The starting design is an antibody Fv set against a CBS domain-containing protein from Oxalobacteraceae.

Target sequence: MPPKKPFKPFANEADVLEIGNLMLENRLDRITISGDVDLTADKAGLALARRLHAQLGAVVEALEARELPERLPPPDAETVDNPFV

Starting heavy and light chains: VH: EVQLQESGPSLVKPSQTLSLTCSVTGDSVSSGLWSWIRKFPGNKLEYMGYIASRGNIAYHPSLKSRISITRDTSKNQYYLQLNSVTTEDTATYYCARGIRGYWGQGTSVTVSS VL: DIVLTQSPATLSVTPGDSVSLSCRASQSVDYYLHWYQQKSHESPRLLIKYASELQSGIPSRFSGSGSGTDFTLSINSVETEDFGMYFCQQSADNPYTFGGGTKLEIK

Here is the predicted structure of the unmutated complex.
């Protein structure tokens, strides 16, 4: 049974998922994973590791379900917005 | 330690634009999930939207036509712009670093003629 | 939108009592459910994240449980500083939403 998903890999350009101090940012052609976490050798670390494993599994499933090119072109550079000056 | 502080007007007239600034110290606005949340009279909270590390933005659907969340990493600030305000936009506005524990003090905004 | 329904709306207790606050979601939020406390004239304070993880610096008398649609915040032996509003918040789907709150007040 697929787990209930708060986050559909590659489905939109807006959704994020926070897992500890990591953040997954969804885009139609990529997902950015940023931040850092410790996976401690205790029950809390195991729980965090399982959350990461499940989410990466969902990403793999989404990629395997579609036609993939060998490589995408490089992404555009990020821009900074300033509404006041 | 991460600190957030809202600034902007406390009184805005109907049909005008509300503009608020969140000034951040102790972390970079280019990293993480940076949110605007408001509390209406009567203790109702609304998650207005966020801007994230790589520029992902989400807005509450009821606000989507008139809200903008932007940031300036050189000033380490992020902004709320809410167009065409009405008295129903009277609230305390909070900036917050995601849902995980750092909030500004809040700024009270009244929309009145 | 995912609606979070908190009950009861008001809970009157004596310091030392143990209490449970309910949050029910209109559809599954898995474990992406968080609890906040807000006292008068203060900003919200994160207590519990991901249904059951105690936030750093929060007293251990607070605990959270549940998954899917039914969640509980428990306070073991309420102290006088615990009185105030409690909100649940989900981050499973946009738009993120808050519950209507439970007011914990002194009997």
């Amino acid at each position: 049974m697929p787990p209930k998903k708060p986050f559909k890999p590659f489905a939109n350009e807006a959704d994020v998922l926070e897992i500890g101090n990591l953040m997954l940012e969804n885009r139609l052609d990529r997902i950015t994973i940023s931040g850092d976490v410790d996976l401690t050798a205790d029950k809390a670390g195991l729980a965090l590791a399982r959350r990461l494993h499940a989410q990466l599994g969902a990403v793999v499933e989404a990629l395997e379900a579609r036609e993939l090119p060998e490589r995408l072109p490089p992404p555009d550079a990020e821009t900074v917005d300033n509404p006041f000056v | 330690e991460v600190q957030l502080q809202e600034s902007g007007p406390s009184l805005v007239k109907p049909s005008q634009t509300l503009s608020l600034t969140c000034s951040v110290t102790g972390d970079s606005v280019s990293s993480g999930l940076w949110s605007w949340i408001r509390k209406f009279p009567g203790n109702k909270l609304e998650y207005m939207g966020y801007i994230a590390s790589r520029g992902n933005i989400a807005y509450h659907p009821s606000l989507k036509s008139r809200i903008s969340i932007t940031r300036d990493t050189s000033k380490n600030q992020y902004y709320l712009q809410l167009n065409s305000v009405t008295t129903e936009d009277t609230a305390t506005y909070y900036c917050a670093r995601g849902i995980r524990g750092y909030w500004g003090q809040g700024t009270s905004v009244t929309v009145s003629s | 939108d995912i609606v979070l329904t908190q009950s009861p709306a008001t809970l009157s207790v004596t310091p030392g009592d143990s209490v449970s606050l309910s949050c029910r979601a209109s559809q599954s939020v898995d474990y992406y459910l968080h609890w906040y406390q807000q006292k008068s004239h203060e900003s919200p304070r994160l207590l519990i994240k991901y249904a059951s993880e105690l936030q750093s610096g929060i007293p251990s008398r607070f605990s959270g449980s549940g998954s899917g649609t039914d969640f509980t915040l428990s306070i073991n032996s309420v102290e006088t500083e615990d009185f105030g509003m409690y909100f649940c918040q989900q981050s499973a789907d946009n738009p993120y939403t808050f519950g209507g709150g439970t007011k914990l007040e002194i009997k």

Numbering runs sequentially along each chain. The heavy-chain CDR-H2 loop lies along target Ala14 to Val16 and Glu25 to Arg27, making hydrogen bonds that mostly involve backbone atoms, while heavy-chain Leu33 rests against target Val16, Glu18 and Met23. The light chain reaches target Pro6, Leu17 and the helical Arg51. All structures and binding effects here are computed rather than measured, so they may be mistaken.

## Light-chain 31

What does light-chain Y31D do in CDR-L1? It is predicted to strengthen binding. Tyr31 simply leans on target Arg51, whereas Asp31 keeps that contact and adds a salt bridge, a likely source of the gain. Light-chain Tyr50 and Tyr96 also pick up hydrogen bonds to the backbone of target Gly20 and Val16, respectively. This mutant becomes the running best.

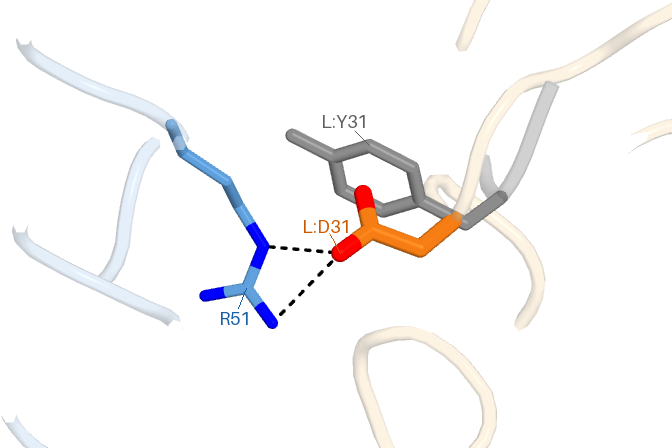
Light-chain Y31D beside target Arg51, with the old side chain gray, the new one orange and target residues blue. Throughout, dashed lines are the polar contacts of just the one model drawn; the text follows the consensus of the predictions, so the two can differ.

## Heavy-chain 50, 54 and 58

How does heavy-chain Y50K+R54E+A58V fare in CDR-H2? The calculation strongly disfavors it and cannot place it reliably. In the running best, Tyr50 hydrogen-bonds to the backbone of target Ala14 and Val16, Arg54 lies against target Glu25 and Thr32, and Ala58 only grazes target Ala14. Losing the ring or putting an acid beside Glu25 could each be costly.

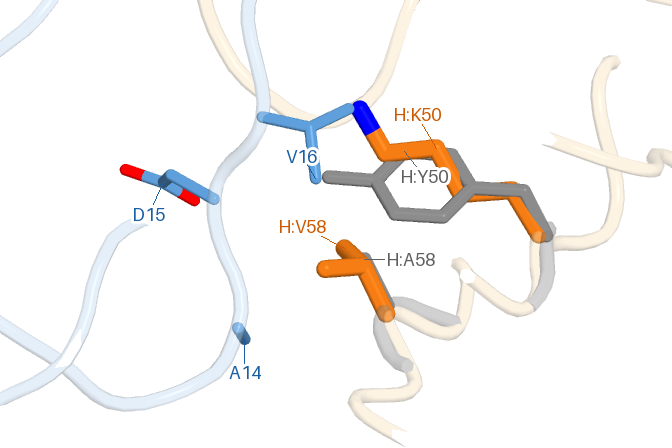
Heavy-chain Y50K+A58V overlaid on the earlier design's pose, with target Ala14, Asp15 and Val16.

## Changes in three loops

What about heavy-chain L33I+R54N with light-chain Y32E? Predicted binding falls sharply, with no dependable placement. Isoleucine branches differently from Leu33, asparagine is shorter than Arg54, and glutamate puts charge where Tyr32 meets target Pro6, Leu17 and Arg51. Any of these could spoil the fit.

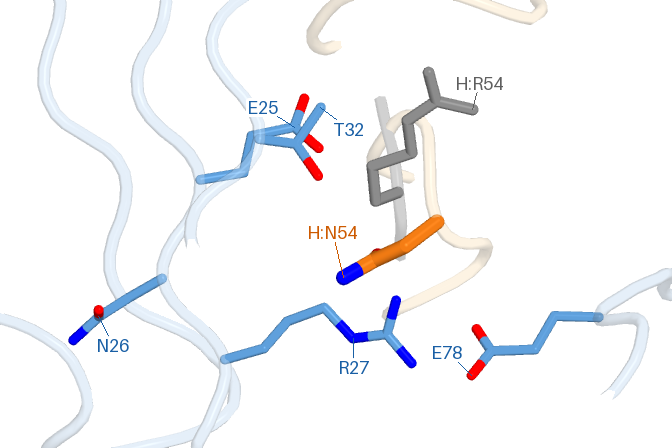
Heavy-chain R54N with target Glu25, Asn26, Arg27, Thr32 and Glu78.

## The same positions, other side chains

And heavy-chain L33Y+R54N with light-chain Y32L? This too is heavily disfavored by the calculation, and its position is uncertain. Tyrosine may crowd the space Leu33 fills against target Val16 and Met23, while Leu32 gives up a ring. Both this mutant and the previous one contain R54N, but neither isolates it.

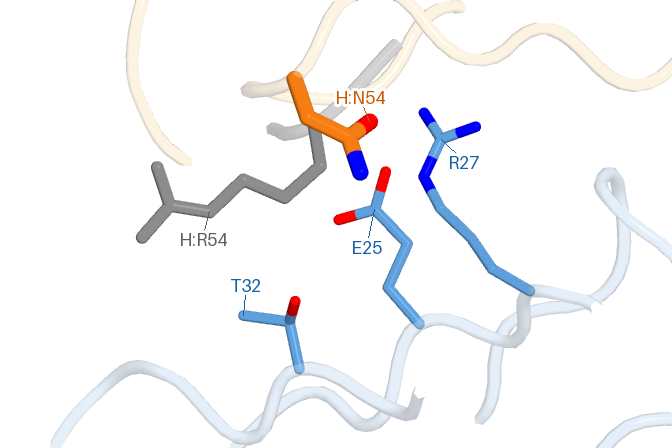
Heavy-chain R54N superimposed on the earlier design's pose, with target Glu25, Arg27 and Thr32.

## Heavy-chain 32, 33 and 56

Where does heavy-chain G32S+L33A+N56H lead? It is predicted to weaken binding greatly, and no trustworthy pose emerges. Gly32 only brushes target Met23, but Ala33 removes most of a hydrophobic side chain. Histidine may also be unable to reproduce Asn56's hydrogen bonds to target Arg27 and the backbone of Asp15 and Asn26.

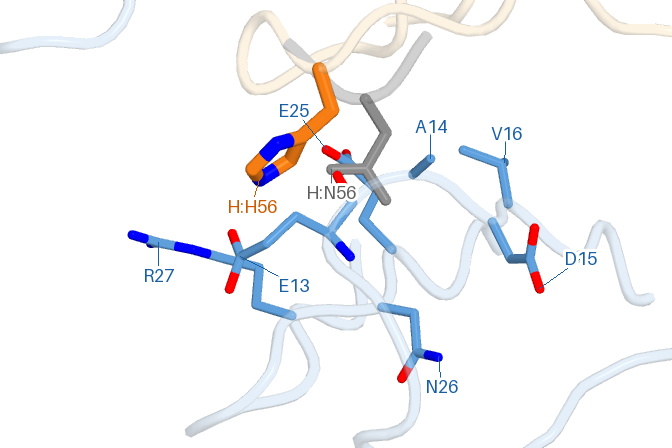
Heavy-chain N56H with target Glu13 to Val16 and Glu25 to Arg27.

## Heavy-chain 54 alone

What happens with heavy-chain R54D by itself? The calculation disfavors it by a wide margin and finds no convincing placement. Arg54 bonds to target Glu25 and Arg27 through its backbone and lies along Glu25 and Thr32. Aspartate probably covers too little of that surface and brings negative charge close to Glu25.

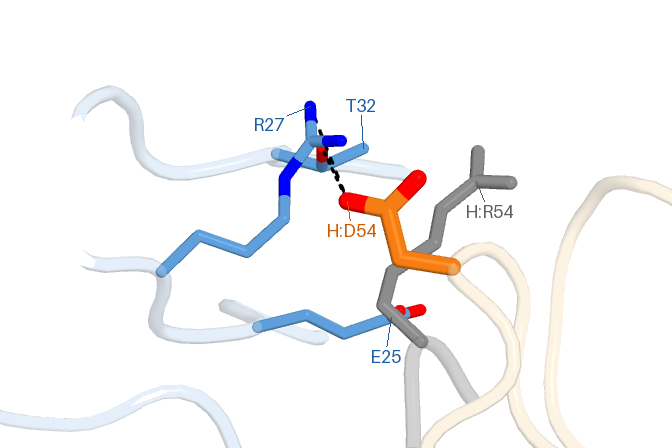
Heavy-chain R54D with target Glu25, Arg27 and Thr32.

## Heavy-chain 54 with light-chain 32 and 93

What follows from heavy-chain R54Y with light-chain Y32F+D93S? The calculation favors the combination. Tyr54 preserves the arginine's contacts without its charge. Phe32 keeps target Leu17 and trades Pro6 and Arg51 for Ile19, a hydrophobic setting suited to its ring. Ser93 removes an acid from beside target Asp15, plausibly easing repulsion, and heavy-chain Asn56 gains contact with target Val16. The credit cannot be divided here, and all three changes enter the running best.

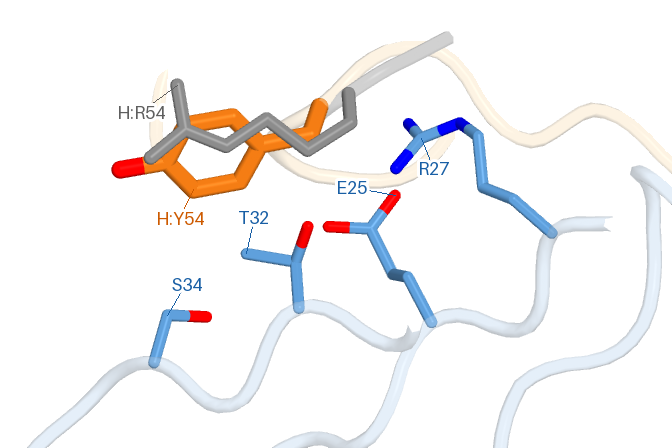
Heavy-chain R54Y with target Glu25, Arg27, Thr32 and Ser34.

## Light-chain 96

What is the effect of light-chain Y96G in CDR-L3? Modelled binding becomes much weaker, and the pose is unreliable. Tyr96 hydrogen-bonds to the backbone of target Val16. Glycine removes both the hydroxyl and the ring, which may also help support the loop.

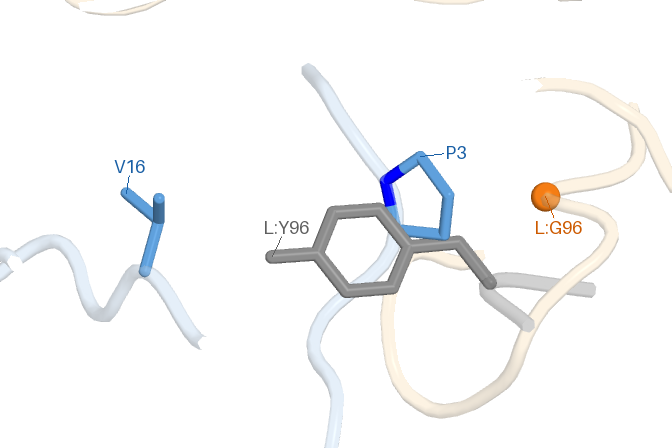
Light-chain Y96G with target Pro3 and Val16.

## CDR-H3 and light-chain 55

How does heavy-chain I99T+R100S with light-chain Q55D compare? It is predicted to strengthen binding and becomes the running best. Thr99 keeps Ile99's backbone hydrogen bond to target Glu18, Ser100 gives up Arg100's hold on target Asn21, and light-chain 55 has no lasting target contact either way. Light-chain Phe32 now reaches target Arg51, while heavy-chain Asn56 leaves target Val16. These contacts do not clearly explain the gain.

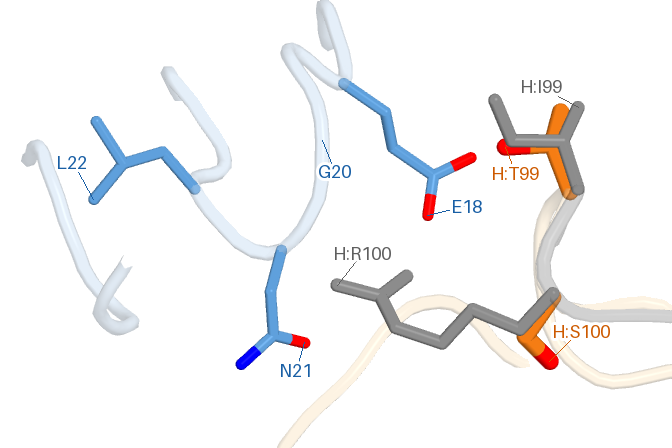
Heavy-chain I99T+R100S with target Glu18, Gly20, Asn21 and Leu22.

## Revisiting heavy-chain 54

What if heavy-chain Y54R restores the original residue? The reversal is disfavored by the calculation. Both side chains lie against target Glu25 and Thr32, but arginine places positive charge near target Arg27. With an acid and a base so close together on the target, a large neutral side chain seems to suit best, which also fits the aspartate result.

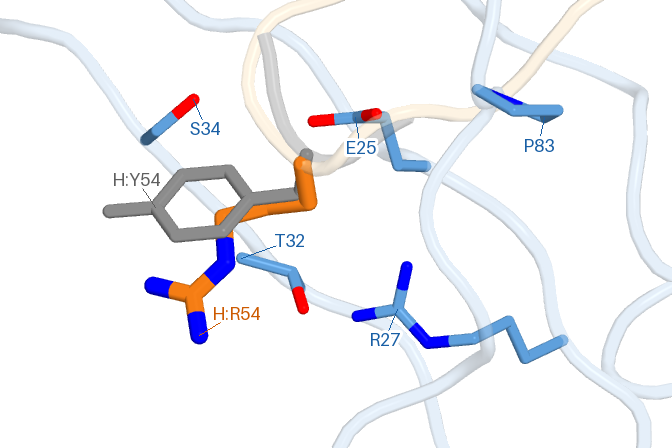
Heavy-chain Y54R with target Glu25, Arg27, Thr32, Ser34 and Pro83.

## Heavy-chain 98

What does heavy-chain G98Y do in CDR-H3? It is predicted to weaken binding severely, leaving the placement unresolved. Gly98 makes only glancing contact with target Glu18. There may be no room for a ring, or the loop may need a backbone shape that glycine allows.

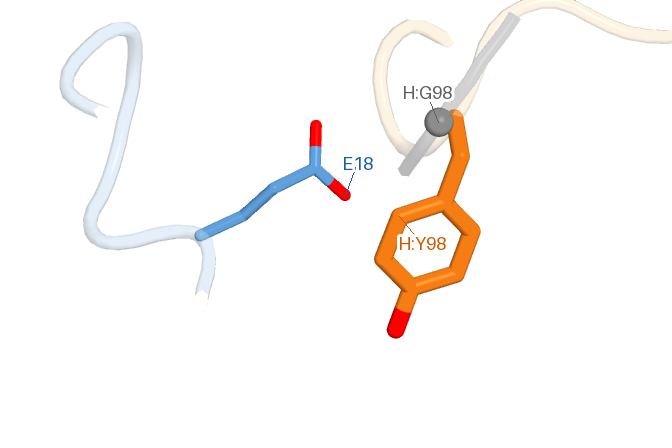
Heavy-chain G98Y laid onto the earlier design's pose, with target Glu18.

## Exchanging rings

How about heavy-chain G32F with light-chain Y50H+Y96F? The calculation disfavors this mutant. Heavy-chain Phe32 adds contact with target Glu18, Asn21 and Met23. However, His50 retains only target Arg51, losing Tyr50's hydrogen bonds to the Glu18 and Gly20 backbone, and Phe96 loses the bond to target Val16. The missing hydroxyls may outweigh the added packing.

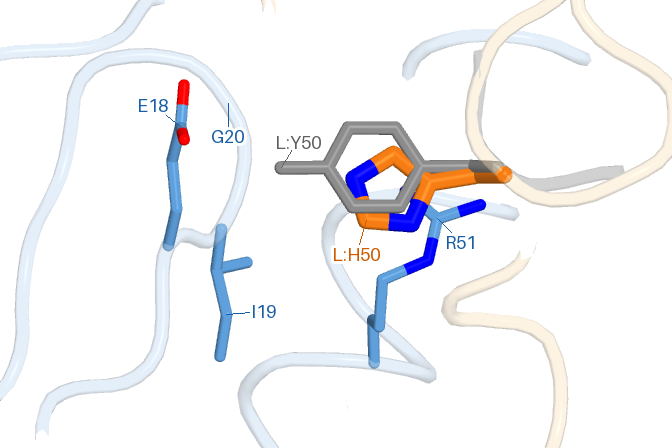
Light-chain Y50H with target Glu18, Ile19, Gly20 and Arg51.

## Heavy-chain 56, 57 and 99

What comes of heavy-chain N56D+I57A+T99R? Computed binding drops steeply, with no credible pose. Aspartate lacks the amide donor that Asn56 can offer the target backbone, and it adds charge beside target Glu25. Yet Ala57 also trims a residue at the interface edge, and Arg99 adds bulk near target Glu18, so the cause stays open.

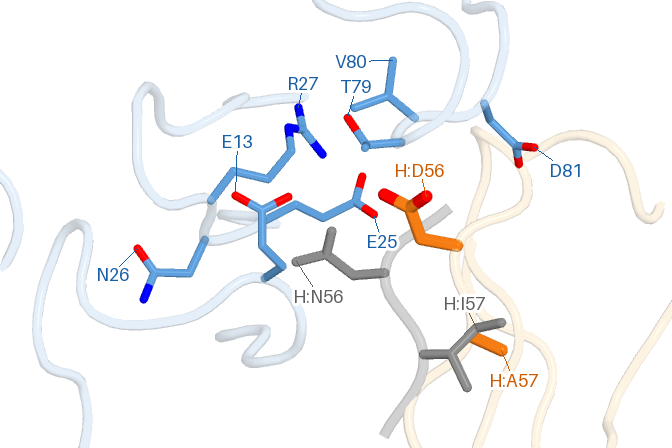
Heavy-chain N56D+I57A overlaid on the earlier design's pose, with target Glu13, Glu25 to Arg27 and Thr79 to Asp81.

## Heavy-chain 55 with light-chain 32 and 96

And heavy-chain G55R with light-chain F32Y+Y96L? It is strongly disfavored by the calculation and cannot be positioned with confidence. Gly55 bonds through its backbone to target Glu25, in a turn that arginine could distort, and Leu96 has no hydroxyl for target Val16. Tyr32 appears in earlier, well-placed designs, making it a less likely cause.

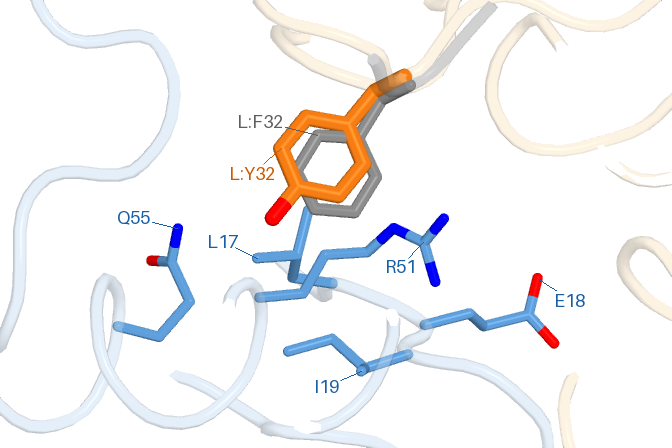
Light-chain F32Y superimposed on the earlier design's pose, with target Leu17, Glu18, Ile19, Arg51 and Gln55.

## Heavy-chain 57

What does heavy-chain I57V do alone? It is predicted to weaken binding. Ile57 skims target Glu13 and Ala14, and valine skims only Ala14. So small a contact difference hardly explains the result, though the longer side chain might help steady CDR-H2.

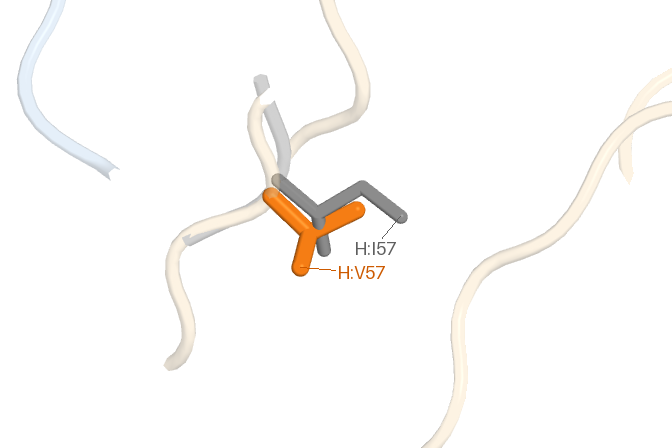
Heavy-chain I57V, with no target residue close enough to be drawn.

## What the predictions favor

The overall best carries heavy-chain R54Y+I99T+R100S and light-chain Y31D+Y32F+Q55D+D93S. It is predicted to bind far better than the start, with moderate confidence in the modelled interface.

Final sequences: VH: EVQLQESGPSLVKPSQTLSLTCSVTGDSVSSGLWSWIRKFPGNKLEYMGYIASYGNIAYHPSLKSRISITRDTSKNQYYLQLNSVTTEDTATYYCARGTSGYWGQGTSVTVSS VL: DIVLTQSPATLSVTPGDSVSLSCRASQSVDDFLHWYQQKSHESPRLLIKYASELDSGIPSRFSGSGSGTDFTLSINSVETEDFGMYFCQQSASNPYTFGGGTKLEIK

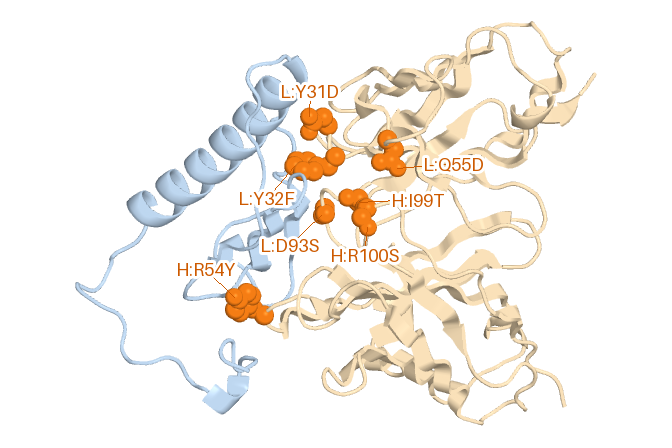
The whole final complex, with the target pale blue, the binder pale orange and side chains that differ from the start as orange spheres.

So what does this target want? The predictions favor acids facing its Arg51, as light-chain Asp31 and Glu53 provide, and a large neutral ring at heavy-chain 54, against target Glu25 and Thr32 and near Arg27. The exposed target backbone is served by tyrosines at heavy-chain 50 and light-chain 50 and 96, and by the amide of heavy-chain Asn56. Hydrophobic heavy-chain Leu33 covers target Val16 and Met23, and light-chain Phe32 covers Leu17 and Ile19, while neutral light-chain Ser93 avoids charge near target Asp15. Apart from light-chain 31 and 96 and heavy-chain 54, these preferences rest on contacts and combined changes.

The predictions argue against charge at heavy-chain 54, especially an acid, as well as a bulky ring at heavy-chain 98, shortening heavy-chain Ile57 and stripping away light-chain Tyr96.